# An antibody Fv against a Clostridium cochlearium helix-turn-helix regulator

The target is a helix-turn-helix transcriptional regulator from Clostridium cochlearium, and the sequence used here may be a single domain of it.

Target sequence: MLSQEKMKFLRILHGISQKELAKEIGCTRNHISMVENRNNVCTEDFYNKYIKAIYKISSAKNEVIEDKVAEVQTELKNIKNK

The binder is an antibody Fv, made of heavy-chain (HC) and light-chain (LC) variable domains.

Starting design: VH: EVQLVESGGGLIQPGGSLRLSCAASGLLLRINFVSWVRQAPGKGLEWVSVIINGGPPHYADSVKGRFTISRDNSKNTLYLQMNSLRAEDTAVYYCARMGYSDSSWGQGTLVTVSS VL: DIQMTQSPSSLSASVGDRVTITCQASQDMSYFFNWYQQKPGKAPKLLIYDISNLKTGVPSRFSGSGSGTDFTFTISSLQPEDIATYYCQQLTPGRITFGQGTRLEIK

Predicted complex (target, then binder):
Amino acid sequence: MLSQEKMKFLRILHGISQKELAKEIGCTRNHISMVENRNNVCTEDFYNKYIKAIYKISSAKNEVIEDKVAEVQTELKNIKNK
Amino acid sequence: EVQLVESGGGLIQPGGSLRLSCAASGLLLRINFVSWVRQAPGKGLEWVSVIINGGPPHYADSVKGRFTISRDNSKNTLYLQMNSLRAEDTAVYYCARMGYSDSSWGQGTLVTVSS
Amino acid sequence: DIQMTQSPSSLSASVGDRVTITCQASQDMSYFFNWYQQKPGKAPKLLIYDISNLKTGVPSRFSGSGSGTDFTFTISSLQPEDIATYYCQQLTPGRITFGQGTRLEIK
Repeated sequence: MLSQEKMKFLRILHGISQKELAKEIGCTRNHISMVENRNNVCTEDFYNKYIKAIYKISSAKNEVIEDKVAEVQTELKNIKNK
Repeated sequence: EVQLVESGGGLIQPGGSLRLSCAASGLLLRINFVSWVRQAPGKGLEWVSVIINGGPPHYADSVKGRFTISRDNSKNTLYLQMNSLRAEDTAVYYCARMGYSDSSWGQGTLVTVSS
Repeated sequence: DIQMTQSPSSLSASVGDRVTITCQASQDMSYFFNWYQQKPGKAPKLLIYDISNLKTGVPSRFSGSGSGTDFTFTISSLQPEDIATYYCQQLTPGRITFGQGTRLEIK
């Protein structure tokens, strides 16, 4: 299991807010904050939900971003060539 | 596919200024951990600066007070404003996105500081 | 600030040899420790993340281990395409630190 500091940094690396994560897990933003700052224990069950939610949210964001950026780049290239 | 393209490098005299740009595609800079890393000719990698959403920018001691990192979210572009340039700032400057299990790097832009 | 010291700074080995590179951090920051490969004229590539995990597509001859402040990178059987400079890295929210690099050459 990652330490609670590493869990927090993992969330930050993926650009996920505590609010987004809390919504996906089904807990409060404050509960996320308390676990990340070692103000509450991190159970194995919560850890697994936390990690699963991080990758689910991150995967969804990357799919949307890739599609939209590819569309814009293709349109800009076509405009320049016309 | 993720692409990072650096630009704005060139030859400049000591004391001069340059602004580097890093245009990103395939990711949003706003939600990623993105930094500038430089490499002097024949030398190792040296971290320069990083900016993340929701926090202040951070700088290596060697550039504090001279360099400023910034991001334009509407253009999905990262910047490095370099002032009071010195010969030791001569390097290839990379824009790099750092993830947990991956990273993405541009090809770099060369900055040469010489009289 | 955190310093990362690699050993050796350069080495020369034969194809098939076991190669070991070490990295020592000046303090444990409890964040992510990674290994990068850089081939001449190319941008660095991530090989190993969070001490011991191989990035997707990296050959199994590469491995990493360590804890606290002492970390080890190993190539179990050196191949000609492994000619590169290798860097350890510590990734933190406010600072990224690289080792000075280890240049690996084939005899």

Binder residues carry an HC or LC prefix and are numbered sequentially along each chain, not by an antibody scheme. Residues without a prefix belong to the target. All structures and outcomes here are computed, and none has been checked by experiment.

## The site

The site centers on a helix near the target's N-terminus. It presents hydrophobic F9, L10, I12 and L13, with charged E5 and K6 toward one end and H14 and the loop residue G15 at the other. L2 and S3 precede the helix, while Y55 and the stretch from K61 to I65 come from later in the chain.

In the starting design, HC F33, LC F32 and LC L91 each lie against F9 and L13, and LC Y31 and LC P93 also meet F9. LC F32 reaches K6, which forms a salt bridge with LC D50, and HC Y100 covers L10. HC I31 makes a main-chain hydrogen bond with G15 and rests on K61, while HC L28 sits against I65.

Each round makes substitutions in the best design so far and is compared with that design.

## CDR-L1 and CDR-H1

In round 1, LC M29K outperforms the starting design in silico and is carried forward. The methionine in CDR-L1 has no steady target contact, and the lysine only grazes K6. The pose shifts, however, so that the backbone of LC S30 hydrogen-bonds to K6 and LC F32 reaches L10. Lysine generally tolerates an exposed position better than methionine, but the gain more plausibly comes from this reseating than from a direct contact.

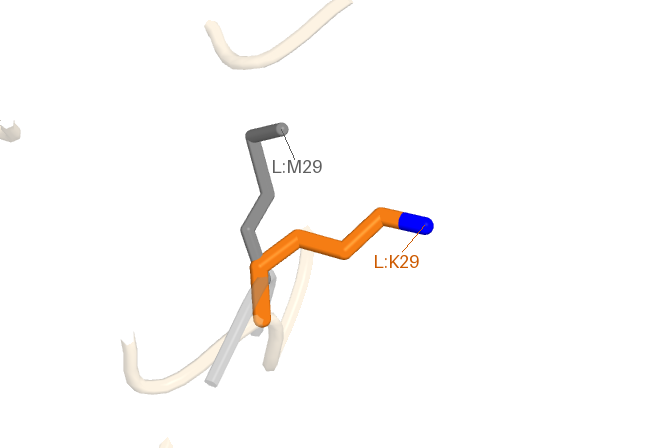
LC M29K with the old binder laid onto the new pose, in the close-up colors of gray for the old side chain, orange for the new and blue for target residues, none of which is near enough to draw here. The close-ups each come from a single predicted structure, whose polar contacts are dashed; only those that persist from model to model count as bonds in the text.

Round 2 introduces HC L28R + HC F33Y, which scores below the best design so far and is dropped. HC L28 has no steady contact in the round 1 pose, whereas the arginine lies against N62 and I65 and bonds to N62 through its backbone. The tyrosine covers F9 and L13 as the phenylalanine does.

The pose moves again, bringing HC I31 back to G15 and K61, and LC F32 onto K6. In exchange, HC R97 and HC Y100 lose their hydrogen bonds to the L13 backbone, and HC Y100 stops packing on that residue. The trade may be unfavorable, though neither substitution can be blamed individually.

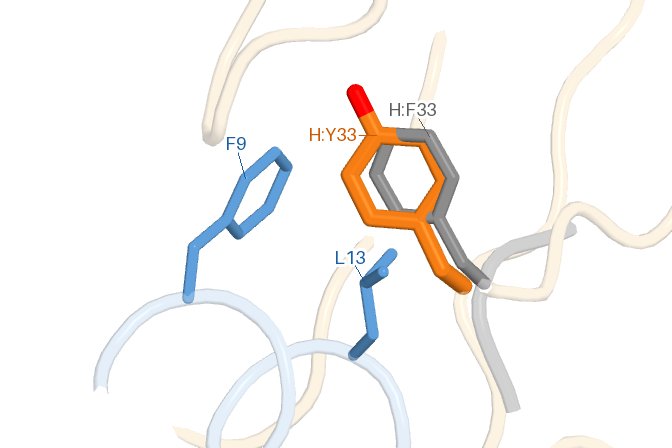
HC F33Y beside target F9 and L13, with the old binder laid onto the new pose.

With HC I31Y + LC Y31S in round 3, predicted affinity rises, and both substitutions are kept. HC position 31 goes from an isoleucine against S17 to a tyrosine against K61, where a flat ring suits the long aliphatic part of lysine. LC position 31 goes from a tyrosine on K6 to a small serine that only brushes K6 and F9.

In the shifted pose, HC L28 meets I65, LC K29 meets E5 and LC F32 meets K6. The same HC R97 and HC Y100 contacts with L13 disappear as in round 2, so losing them need not make a design worse. Adding bulk at one edge and removing it at the other may seat the Fv better, but the credit belongs to the pair.

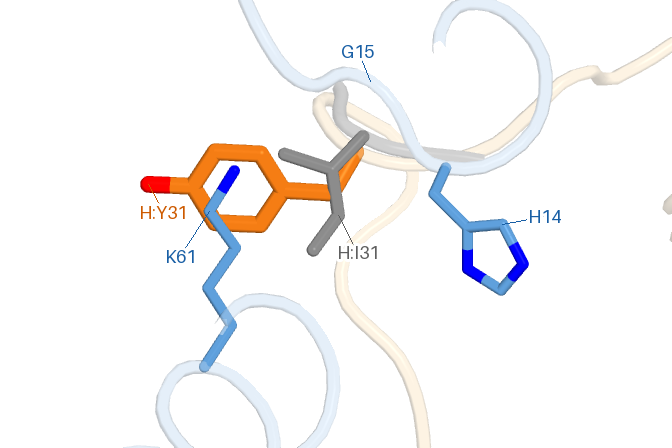
HC I31Y with target H14, G15 and K61, the old binder laid onto the new pose.

## The loops around target F9 and L13

Round 4, LC F32M + LC P93S, underperforms by a wide margin in silico. Before the change, LC F32 spans K6, F9 and L13, and LC P93 in CDR-L3 rests on F9. Afterward the binder cannot be placed with confidence, so there are no new contacts to interpret. Two rings that face F9 are removed at once, and this round cannot apportion the damage.

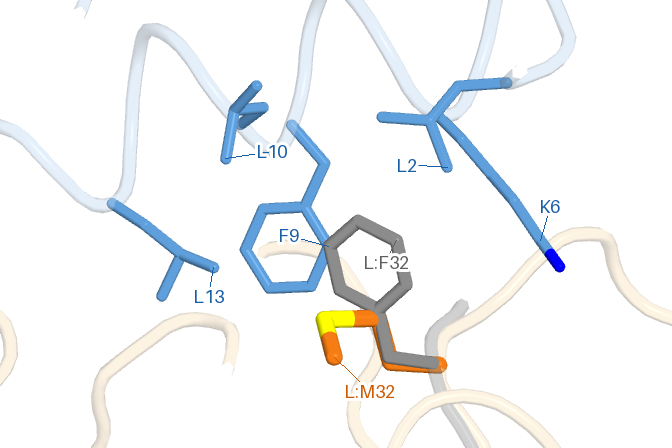
LC F32M with target L2, K6, F9, L10 and L13, the variant laid onto the earlier design's pose.

HC L28Y + HC F33M, in round 5, scores about level with the best design so far and is not adopted. The tyrosine keeps the leucine's contact with I65 and adds V64. The methionine lies on F9 and L13 just as the phenylalanine does. Unless the two effects cancel, HC position 33 can manage with a long, flexible hydrophobic side chain in place of a ring.

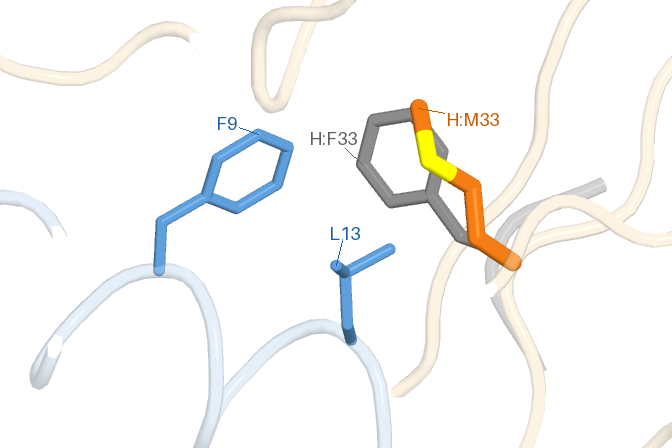
HC F33M next to target F9 and L13.

Predicted affinity is essentially unchanged by HC M98Y in round 6, and the methionine stays. Either side chain at this CDR-H3 position only skims L13. The larger ring finds no additional target surface, which suggests that the position is peripheral despite lying near the hydrophobic patch.

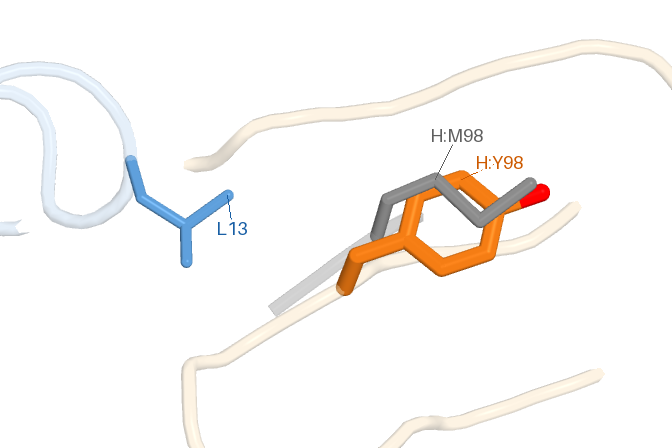
HC M98Y near target L13.

Round 7 makes LC F32M alone, and predicted affinity falls sharply. The phenylalanine's fit across K6, F9 and L13 again gives way to a model with no reliable placement. This substitution is therefore enough to produce a loss like that of round 4, leaving the effect of LC P93S unknown. Methionine is hydrophobic too, so the position probably depends on the broad, rigid face of a ring.

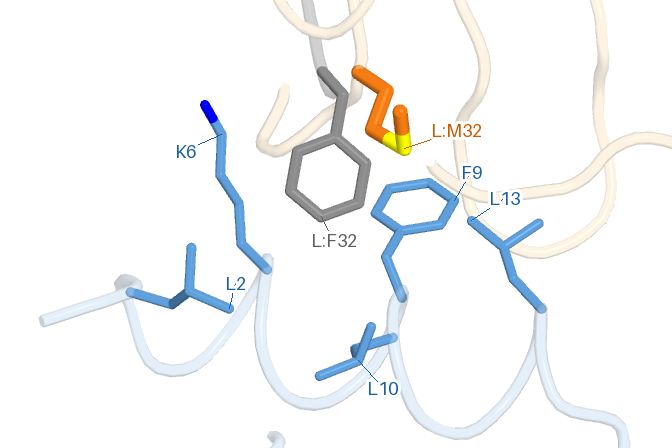
LC F32M with target L2, K6, F9, L10 and L13.

In round 8, LC L91F + LC T92P scores far below the best design so far. LC L91 sits on F9, but the phenylalanine meets L13 instead, while the proline presses on F9 where the threonine only grazes it. The pose shifts, giving HC N53 a hydrogen bond to the G15 backbone and separating LC K29 from E5. A bulkier side chain and a more constrained backbone may distort the fit of CDR-L3, but their effects are not separated.

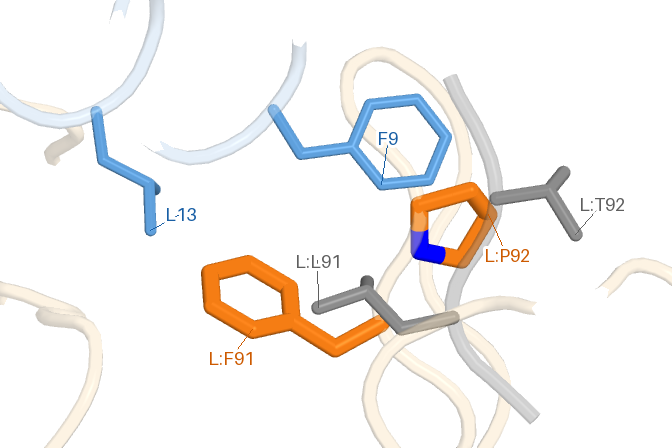
LC L91F + LC T92P facing target F9 and L13.

Round 9 brings HC Y31T + HC F33I and a steep fall in predicted affinity. The threonine gives up the tyrosine's packing on K61 and makes only glancing contact with I12 and G15. The isoleucine keeps F9 and L13 and adds I12, while LC K29 loses E5. Losing the ring on K61 is one plausible cause. A poor fit of the branched isoleucine, in a place where methionine appears tolerated, is another.

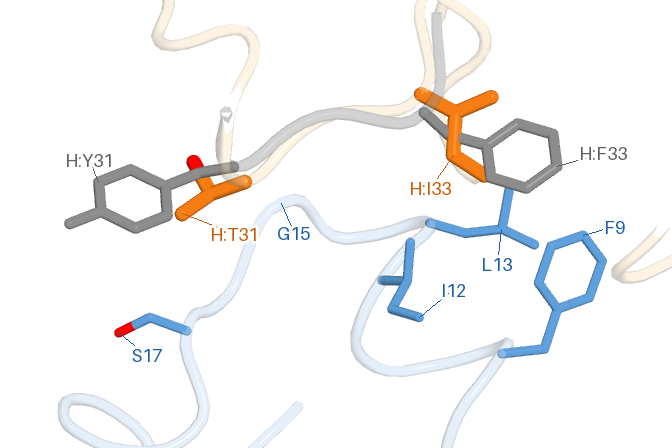
HC Y31T + HC F33I with target F9, I12, L13, G15 and S17, the old binder laid onto the new pose.

LC F32V + LC T92V heavily underperforms in silico in round 10. The binder takes a different pose, in which LC V32 packs on I12 in place of K6, F9 and L13, and LC position 92 trades light contact with F9 for light contact with I12. Valine is probably too short to span the surface that phenylalanine covers. That reading agrees with round 7, although LC T92V may contribute.

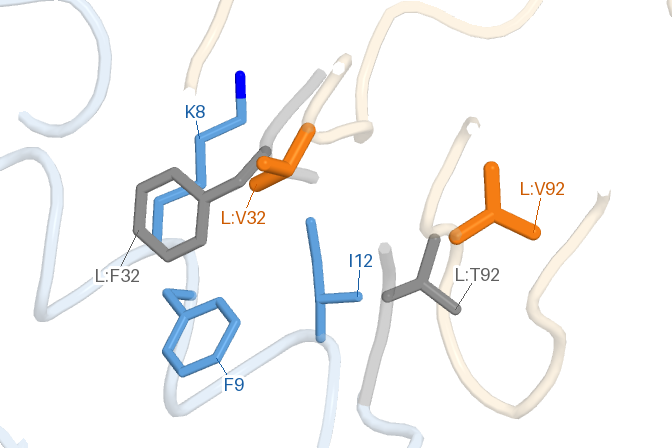
LC F32V + LC T92V with target K8, F9 and I12, the old binder laid onto the new pose.

Round 11 is the single substitution LC L91G, which scores far below the best design so far. Leucine packs against F9, whereas glycine hardly reaches it. The pose slides, HC I52 and LC P93 meet I12, and LC K29 leaves E5. Removing the side chain likely opens a gap beside F9 and loosens the loop. As in rounds 9 and 10, new contact with I12 does not make up for the loss.

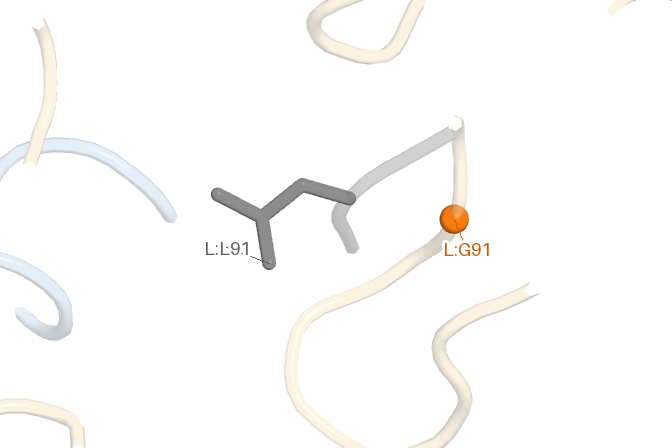
LC L91G with the old binder laid onto the new pose and no target residue near enough to draw.

## The heavy-chain loops and adjoining light-chain positions

Round 12 repeats HC L28R + HC F33Y, which this time outperforms the best design so far in silico and is carried forward. HC position 28 exchanges packing on I65 for a hydrogen bond from its backbone to N62. The tyrosine preserves the contacts with F9 and L13.

The only sequence difference from round 2 is the presence of HC I31Y + LC Y31S, so the value of this pair depends on its background. One possible explanation is that round 3 has already reseated the binder, letting the N62 bond form without costing contacts elsewhere. The contacts reveal no specific role for the arginine's charge or the tyrosine's hydroxyl.

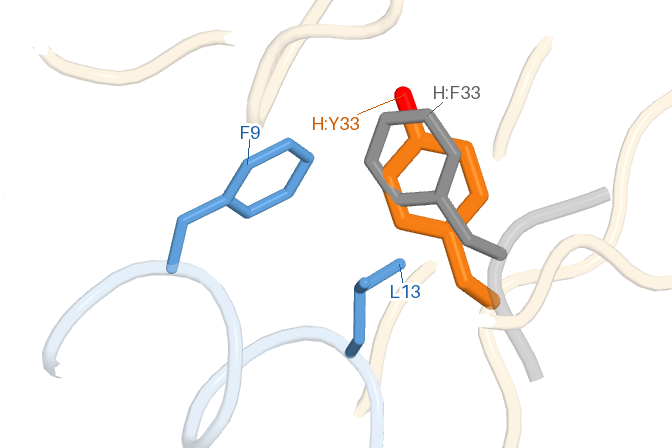
HC F33Y against target F9 and L13.

Predicted affinity drops a long way in round 13 with HC Y100R + LC L91F. The arginine still lies against L2 and L10, and the phenylalanine adds L13 to the leucine's contact with F9. LC S30 gains E5, but LC K29 loses it and HC Y33 comes off F9. A charged group may sit poorly beside two leucines, and the larger LC F91 may crowd the patch. Both variants containing LC L91F fare badly, though neither isolates it.

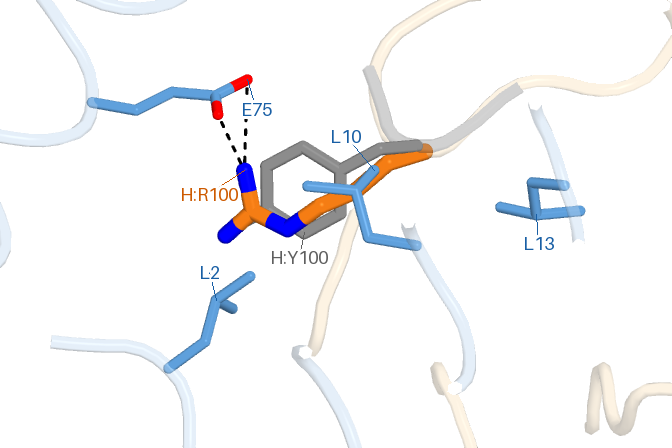
HC Y100R with target L2, L10, L13 and E75, the old binder laid onto the new pose.

In round 14, HC N53V + LC S31Y underperforms in silico. HC N53 in CDR-H2 hydrogen-bonds to the G15 backbone, and valine, lacking a polar group, can only pack there. The restored LC Y31 rests on F9, which the serine merely brushes. HC R28 gains a hydrogen bond to the K61 backbone, and LC K29 loses E5. The missing G15 bond, the returning bulk in CDR-L1, or both could account for the result.

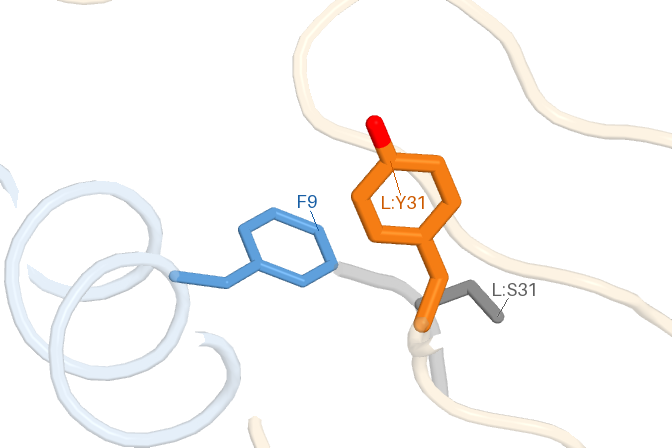
LC S31Y beside target F9.

HC R28W + HC Y100M scores below the best design so far in round 15. The tryptophan packs on I65, and the arginine's backbone bond to N62 is lost. The methionine meets L2 and L10 like the tyrosine, though perhaps less snugly. The decline is consistent with a preference for the N62 bond, for a ring on those leucines, or for both.

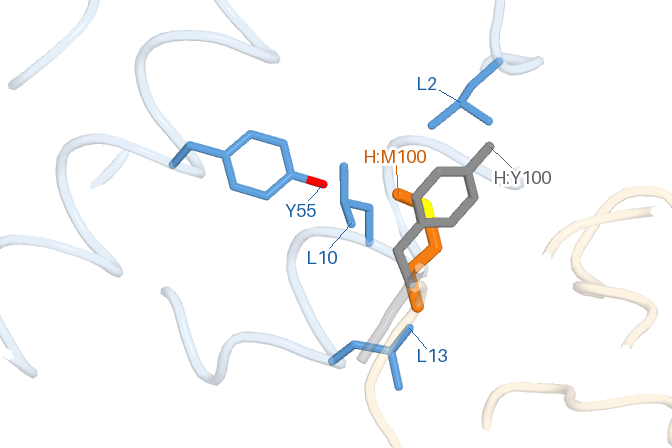
HC Y100M with target L2, L10, L13 and Y55.

## The resulting complex

The best design overall comes from round 12 and carries HC L28R + HC I31Y + HC F33Y + LC M29K + LC Y31S. It scores far above the starting design, and its interface is predicted with confidence.

Final design: VH: EVQLVESGGGLIQPGGSLRLSCAASGLRLRYNYVSWVRQAPGKGLEWVSVIINGGPPHYADSVKGRFTISRDNSKNTLYLQMNSLRAEDTAVYYCARMGYSDSSWGQGTLVTVSS VL: DIQMTQSPSSLSASVGDRVTITCQASQDKSSFFNWYQQKPGKAPKLLIYDISNLKTGVPSRFSGSGSGTDFTFTISSLQPEDIATYYCQQLTPGRITFGQGTRLEIK

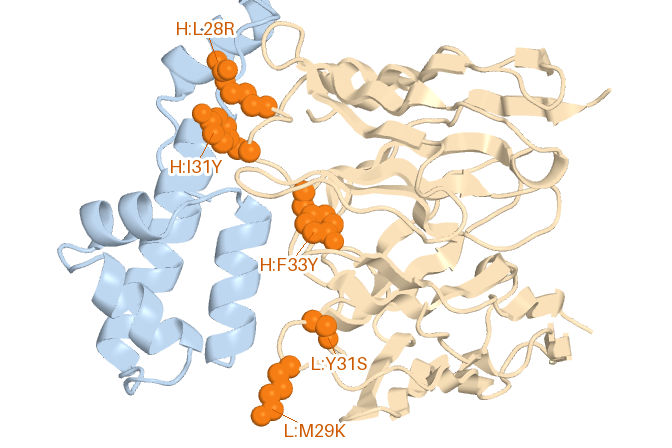
The whole final complex, with the target pale blue, the binder pale orange and the side chains that differ from the start as orange spheres.

## What this target wants from a binder

The predictions favor a close hydrophobic fit around F9 and L13. The clearest preferences, each backed by a single substitution, are a phenylalanine ring at LC 32, spanning K6, F9 and L13, and a side chain at LC 91 that reaches F9, with leucine the best tried. LC P93 and HC Y33 complete the cover. HC 33 seems more permissive, with phenylalanine, tyrosine and methionine all appearing in competitive designs.

At the edges, the favored design places HC Y31 on K61 and HC Y100 on L2 and L10, with a small serine at LC 31. Its hydrogen bonds run to G15 from HC N53 and the HC Y31 backbone, and to N62 from HC N32 and the HC R28 backbone. LC D50 forms a salt bridge with K6, and LC K29 packs on E5. Apart from LC K29, these positions are varied only in pairs or not at all, so their individual importance is less certain.

The predictions argue against removing the ring at LC 32 or emptying LC 91. More tentatively, they disfavor enlarging LC 91, putting charge at HC 100, removing the polar group at HC 53 and trading established contacts for I12. A pair that underperforms can still be worth retesting once nearby positions have changed.